# An antibody Fv against the ribonuclease VapC

## The two chains on the target

Let's begin with the starting design, an antibody Fv that rests both its heavy and light chains on the ribonuclease VapC from Actinomycetes.

Target: MIYLDTAALVKLIRHEAESAALVDWLDERQGTVLVTSTLAEVEVSRALLRSDPGLLTDVPAVMARVAKYEIDDVVRRTAAAYPSPDLRSLDAIHLATAHAVFGRQLTSFVTYDKRLLAVAEALGLPTDSPGAAGPATP

Starting design: VH: QVQLVQSGAEVKKPGASVKVSCKASGYTFSSNRMHWVRQAPGQGLEWMGYIQIIYGYTKYNEKFKGKATMTSDTSASTAYMELSSLRSDDTAVYYCARYSVDTGGAWAYWGQGTTVTVSS VL: DIVMTQSPSTLSASVGDRVTITCKASQSTVGPLAWYQQKPGKAPKLLISDVSKLQSGVPSRFSGSGSGTEFTLTISSLQPDDFATYFCQQQRWSTSTFGQGTKLEIK

Here is the predicted structure of the unmutated complex.
Amino acid sequence: MIYLDTAALVKLIRHEAESAALVDWLDERQGTVLVTSTLAEVEVSRALLRSDPGLLTDVPAVMARVAKYEIDDVVRRTAAAYPSPDLRSLDAIHLATAHAVFGRQLTSFVTYDKRLLAVAEALGLPTDSPGAAGPATP
Amino acid sequence: QVQLVQSGAEVKKPGASVKVSCKASGYTFSSNRMHWVRQAPGQGLEWMGYIQIIYGYTKYNEKFKGKATMTSDTSASTAYMELSSLRSDDTAVYYCARYSVDTGGAWAYWGQGTTVTVSS
Amino acid sequence: DIVMTQSPSTLSASVGDRVTITCKASQSTVGPLAWYQQKPGKAPKLLISDVSKLQSGVPSRFSGSGSGTEFTLTISSLQPDDFATYFCQQQRWSTSTFGQGTKLEIK
Repeated sequence: MIYLDTAALVKLIRHEAESAALVDWLDERQGTVLVTSTLAEVEVSRALLRSDPGLLTDVPAVMARVAKYEIDDVVRRTAAAYPSPDLRSLDAIHLATAHAVFGRQLTSFVTYDKRLLAVAEALGLPTDSPGAAGPATP
Repeated sequence: QVQLVQSGAEVKKPGASVKVSCKASGYTFSSNRMHWVRQAPGQGLEWMGYIQIIYGYTKYNEKFKGKATMTSDTSASTAYMELSSLRSDDTAVYYCARYSVDTGGAWAYWGQGTTVTVSS
Repeated sequence: DIVMTQSPSTLSASVGDRVTITCKASQSTVGPLAWYQQKPGKAPKLLISDVSKLQSGVPSRFSGSGSGTEFTLTISSLQPDDFATYFCQQQRWSTSTFGQGTKLEIK
């Protein structure tokens, strides 16, 4: 399964620098189920309302192609228990959904937030940020 | 009520170009991908590519790169597809199509088609 | 790249028959699959989205099913209006692919 956080889902609607690479990356993996949190149903619409309200009519077409998991008791407890003080609540919910629900069935946790990537990697999750520039060399 | 109305039939000589238009009404034109499809006489449907109207971003089927150019005019609610260096095997019906919000990406709305005939 | 292969290419049937048209994907897919009907000189008409979701105004004798590599369109009791060409379509995120089509003819 491939978990898409809100930033990844927005890139499927709003054209951003990484969008072309992301859609190609997903097309290469079309046998894999796409998943996210029900939190993303709120966050995607809120983000587009702020930046590009005319794109709100495209949200249902994208969200219909992604399975959404509820923020149940396991997800809430897991999200609350992450030790990093810099992990924001909404990011913790995405991470807990990917980590606690899917675990080893996850083939990628897709996000573009560098702090969230670092936490996901420390937990041993497979991660991808298609089209993102790699870390700068010193 | 969403409608896609295409420009009329065209007869062209080899080496010419043609620009097919697709005018949209009944929805916000700028928020949607517009797809283009070719159907040669007696043949199946062939996806050519799309344009994202707001951004001008285009994705072409590799077969049509260099042959087709997709553009849009948001103020006129019109998408365009231009075919260059026409050959007789470019003779086909060309459709514009788009998805509905209720169809999960399937194309509920199609233009009536534009017949392009290329004859020497 | 996914190739969508329809079978049969031509199907002869009588009014009242149950007919099944098959669309096979070259790779397993979980993406949306749609079915279209096309009559001569007309644009394609969307019948079914998301493998099995019947579109508004489409008769209930049409149904879709399948997963992975094999998808089917079924017409439970063929009517005169159903003689047409049928196409499957796989929607990808950046590209789209049609099957070759199945012509349904009166026997």

Every structure and binding effect here is computed, and none is measured. Binder residues carry H: for the heavy chain or L: for the light, and target residues have no prefix. Numbering is sequential along each chain.

On the light side, L:W93 in CDR-L3 lies against the target's L12, V23, L26, L34, V62 and R65, while its neighbors hydrogen bond to D24, D27, Q30 and R65. On the heavy side, CDR-H2 gathers around H15 and makes a salt bridge to D24, and CDR-H3 meets the helix carrying T57, D58 and A61. Each mutant is made from the best design so far and compared with it.

## The L55 edge, the H15 loop and CDR-L3

Our first mutant is H:S31L, in CDR-H1, where the serine just grazes G54, L55 and D58. The change is computed to be unfavorable, so the serine stays. Leucine does settle against G54 and L55, but a greasy side chain may be a poor neighbor for the charged D58.

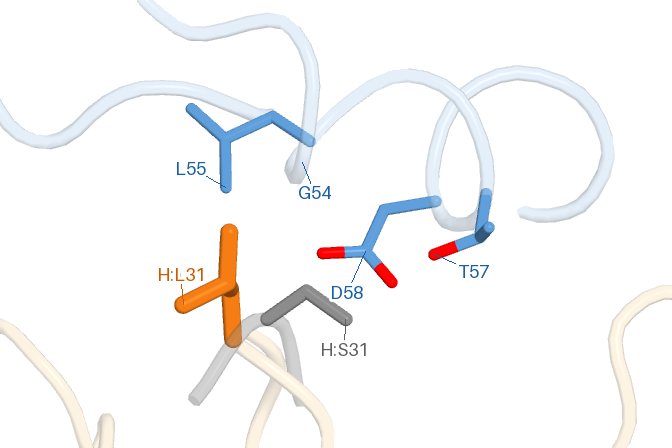
H:S31L near G54, L55, T57 and D58, with the old side chain gray, the new one orange and target residues blue. Here and below, any dashes link polar atoms that lie close in one sampled model; the text goes by what most predictions agree on, which may be fewer bonds.

Now take H:Y55H/L:S94L. The CDR-H2 tyrosine leans on H15 and L55, and the CDR-L3 serine touches V23 and hydrogen bonds to D24 and D27. This pair is computed to be strongly unfavorable and is dropped. The binder shifts, bringing the histidine to D52 and the leucine to D58 and V62, and L:V30 loses its backbone bond to Q30. Leucine may not fit the serine's small polar site, though either change could be responsible.

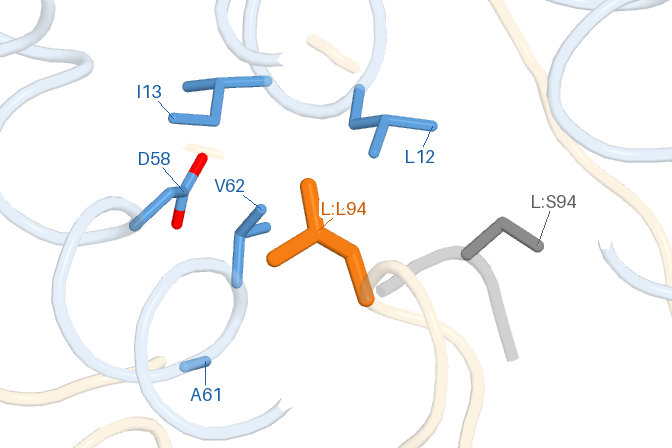
L:S94L with L12, I13, D58, A61 and V62, the old binder laid onto the new pose.

L:Q90T/L:W93M stays within CDR-L3. The glutamine has no lasting contact, while the tryptophan covers the hydrophobic patch around V23, L26 and V62. The result is computed to be very unfavorable, and neither change is kept. No reliable placement emerges, so we have no new contacts to read. A flexible methionine plausibly cannot replace the broad ring, but the threonine might also disturb the loop.

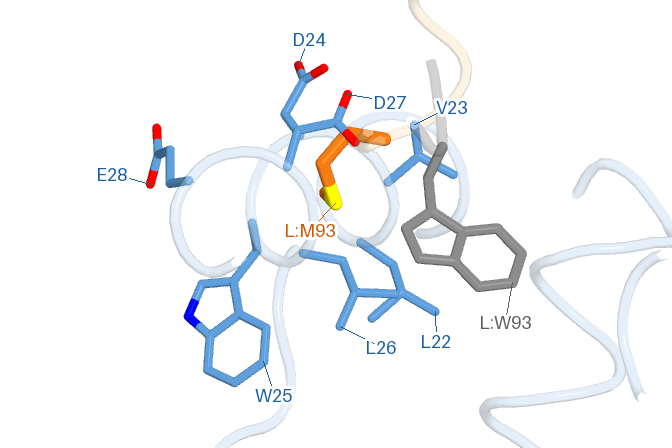
L:W93M laid onto the earlier design's pose, with target residues L22 through E28.

In CDR-H2 we have H:Q52I/H:I53P. The glutamine hydrogen bonds to H15, and the isoleucine has no regular partner on the target. Computed to be strongly unfavorable, this mutant is also set aside. Its position on the target is uncertain. Isoleucine cannot make glutamine's side-chain bond and proline restricts the backbone, so either could unsettle the loop.

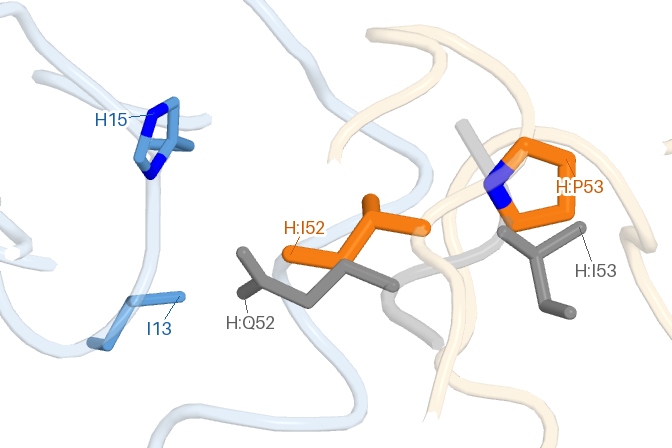
H:Q52I/H:I53P with the target's I13 and H15.

## The helix from T57 to R65 and the Q30 loop

Next comes H:G105F/L:T29I. The CDR-H3 glycine only brushes A61, and the CDR-L1 threonine only brushes Q30 and G31. Together the changes are computed to be favorable, and this becomes the best design so far. Phenylalanine lies across A61, V62 and R65, while isoleucine remains peripheral. CDR-L3 also trades hydrogen bonds, gaining them at L:Q90 and L:T95 and losing some at L:R92 and L:S94. The ring may extend the hydrophobic contact around V62, but this mutant alone cannot divide the credit.

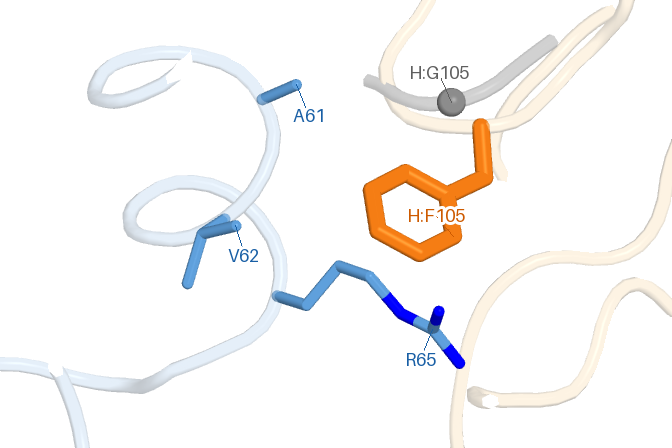
H:G105F with the target's A61, V62 and R65.

We return to CDR-H1 with H:S31N. In the current design, the serine touches L55 and hydrogen bonds to D58. The change is computed to be about neutral, and serine remains. Asparagine bonds to D58 through its backbone. Considering the earlier leucine, this edge seems more comfortable with a modest polar residue.

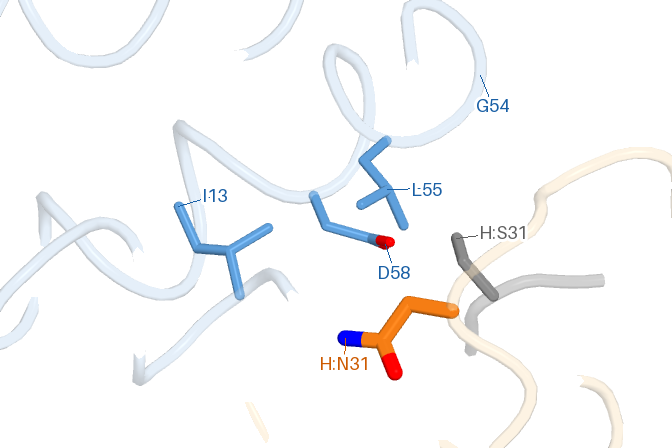
H:S31N with the target's I13, G54, L55 and D58.

What about H:V101H/L:R92G? The CDR-H3 valine rests on T57. The CDR-L3 arginine lies along D27 and Q30, with its backbone bonded to R65. The pair is computed to be favorable, and both changes go forward. Histidine just skims T57, P60 and A61, and glycine keeps only the backbone bond, so the contacts don't explain the gain. Perhaps glycine relaxes the loop or relieves repulsion near R65, but we cannot separate its effect from the histidine's.

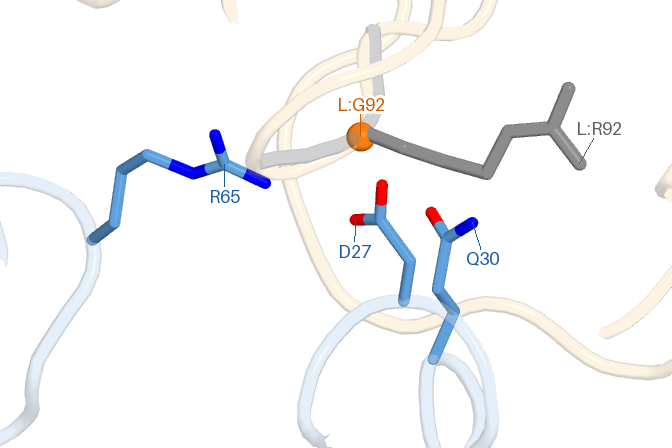
L:R92G with the target's D27, Q30 and R65.

One residue along, L:W93D replaces the tryptophan that spans L12, V23, L26, L34, V62 and R65. This single change is computed to be highly unfavorable, so tryptophan stays. The mutant finds no dependable pose. Aspartate would leave much of the patch uncovered and put a charge against nonpolar side chains. That reading fits the methionine mutant too: the site appears to need a large hydrophobic ring.

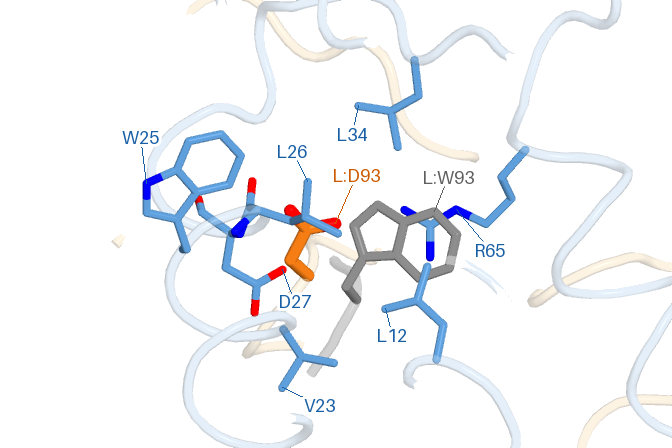
L:W93D laid onto the earlier design's pose, with L12, V23, W25, L26, D27, L34 and R65.

In H:N32G/H:F105R, the CDR-H1 asparagine scarcely reaches D58, and the phenylalanine covers A61, V62 and R65. Here the effect is computed to be unfavorable, and we keep neither change. Glycine makes a backbone bond to D58, while arginine retains only the R65 contact, bringing two positive charges close. Repulsion and lost packing are likely costs, although the glycine may contribute.

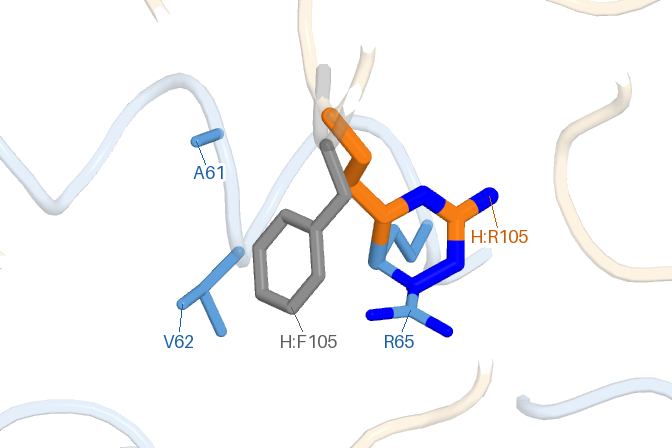
H:F105R with the target's A61, V62 and R65.

## The helix from A20 to D27

H:K59A takes us to the CDR-H2 lysine that forms the salt bridge with D24. The swap is computed to make little difference, and lysine is retained. Alanine has no steady contact. CDR-H2 loses some packing on R14, H15 and A20, while CDR-H1 gains hydrogen bonds to G54 and T57. Those may compensate, or the salt bridge may be worth little in competition with water.

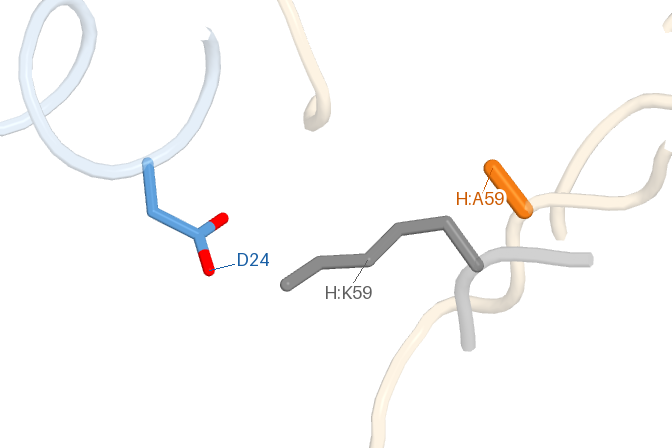
H:K59A with the target's D24.

Now consider H:Y57Q/L:G92R. The CDR-H2 tyrosine contacts H15 and A20, and the glycine offers its backbone to R65. This combination is computed to be unfavorable and goes no further. Glutamine holds H15 but loses A20, and arginine regains its contacts with D27 and Q30. That is consistent with a preference for glycine at L:92, but losing the tyrosine ring could also explain it.

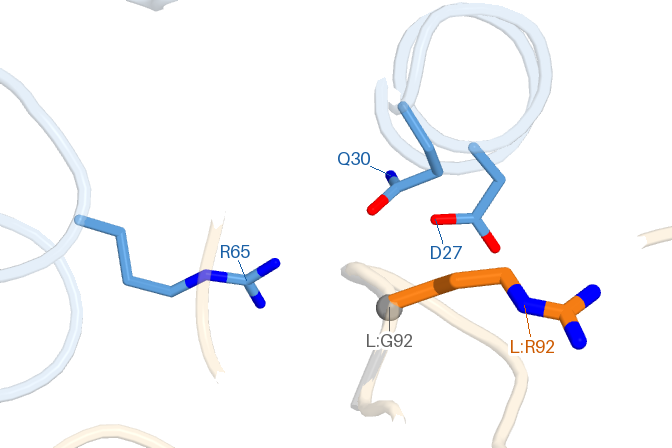
L:G92R with the target's D27, Q30 and R65.

With L:S94H, we change a serine that now touches V23 and bonds to D27 through its backbone. Histidine is computed to be unfavorable, leaving serine in place. Both contacts survive, but L:T95 loses its backbone bond to D27 and H:Y57 leaves A20, even as the heavy chain gains bonds to D58. As with the earlier leucine, extra bulk may push the neighbors out of position.

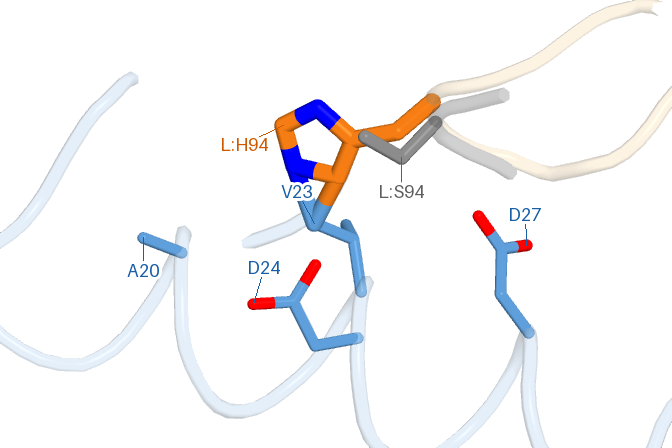
L:S94H with the target's A20, V23, D24 and D27.

## CDR-H3 and the CDR-L1 rim

H:H101P replaces the histidine that skims T57, P60 and A61. The outcome is computed to be essentially neutral, so histidine stays. Proline rests against P60 with no evident benefit. Since such different residues fare alike, this position probably depends little on histidine's particular chemistry.

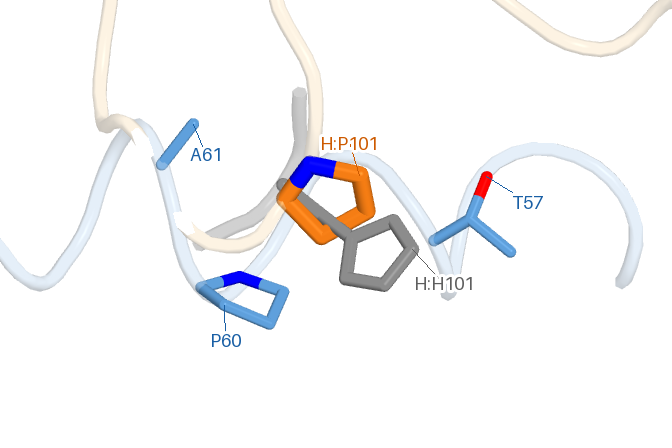
H:H101P with the target's T57, P60 and A61.

L:I29T restores the starting residue where isoleucine lightly touches Q30 and G31. This too is computed to be neutral, and isoleucine is carried on. Threonine is just as peripheral, with a few contacts shifting elsewhere. Notice what that tells us: the earlier gain from H:G105F/L:T29I survives without the isoleucine, so it most likely comes from the phenylalanine.

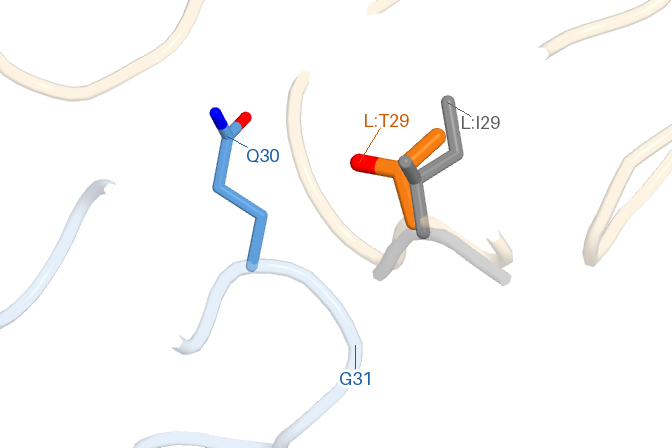
L:I29T with the target's Q30 and G31.

H:Y99R changes a CDR-H3 tyrosine that rests on A61 and, in the starting design, also hydrogen bonds to D58. Arginine is computed to be favorable, giving a new best design so far. It forms a salt bridge with D58, and H:Q52 regains its bond to H15, although L:V30 slips off T32. A long, positive side chain probably suits the aspartate better than tyrosine's hydroxyl does.

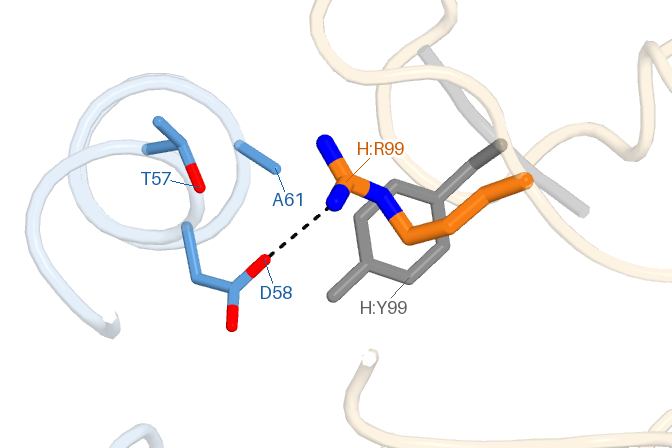
H:Y99R with the target's T57, D58 and A61.

## The whole interface

That mutant is the best overall, carrying H:Y99R/H:V101H/H:G105F/L:T29I/L:R92G. Its binding is computed to be far more favorable than that of the starting design, and its interface is predicted with confidence.

Final design: VH: QVQLVQSGAEVKKPGASVKVSCKASGYTFSSNRMHWVRQAPGQGLEWMGYIQIIYGYTKYNEKFKGKATMTSDTSASTAYMELSSLRSDDTAVYYCARRSHDTGFAWAYWGQGTTVTVSS VL: DIVMTQSPSTLSASVGDRVTITCKASQSIVGPLAWYQQKPGKAPKLLISDVSKLQSGVPSRFSGSGSGTEFTLTISSLQPDDFATYFCQQQGWSTSTFGQGTKLEIK

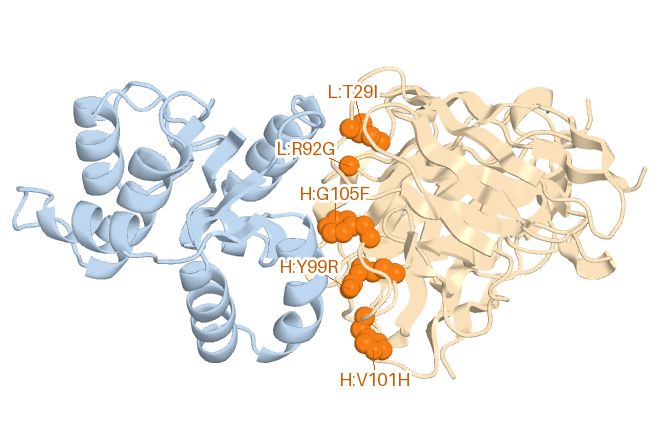
The final complex, with the target pale blue, the binder pale orange and side chains that differ from the start as orange spheres.

So what does this target want? The predictions favor tryptophan at L:93 on the hydrophobic patch, an aromatic ring at H:105 over A61, V62 and R65, and arginine at H:99 facing D58. Around the tryptophan, where the backbone bonds to D27 and R65, they favor small residues: serine at L:94 and, less certainly, glycine at L:92. They also support keeping H:Q52, H:Y55 and H:Y57 around H15, though each is changed only alongside another residue.

There appears to be some freedom at H:59, H:101 and L:29, and H:31 accepts serine or asparagine. The predictions argue against leucine at H:31, bulk at L:94, probably a positive charge at H:105 beside R65, and above all against giving up the large ring at L:93.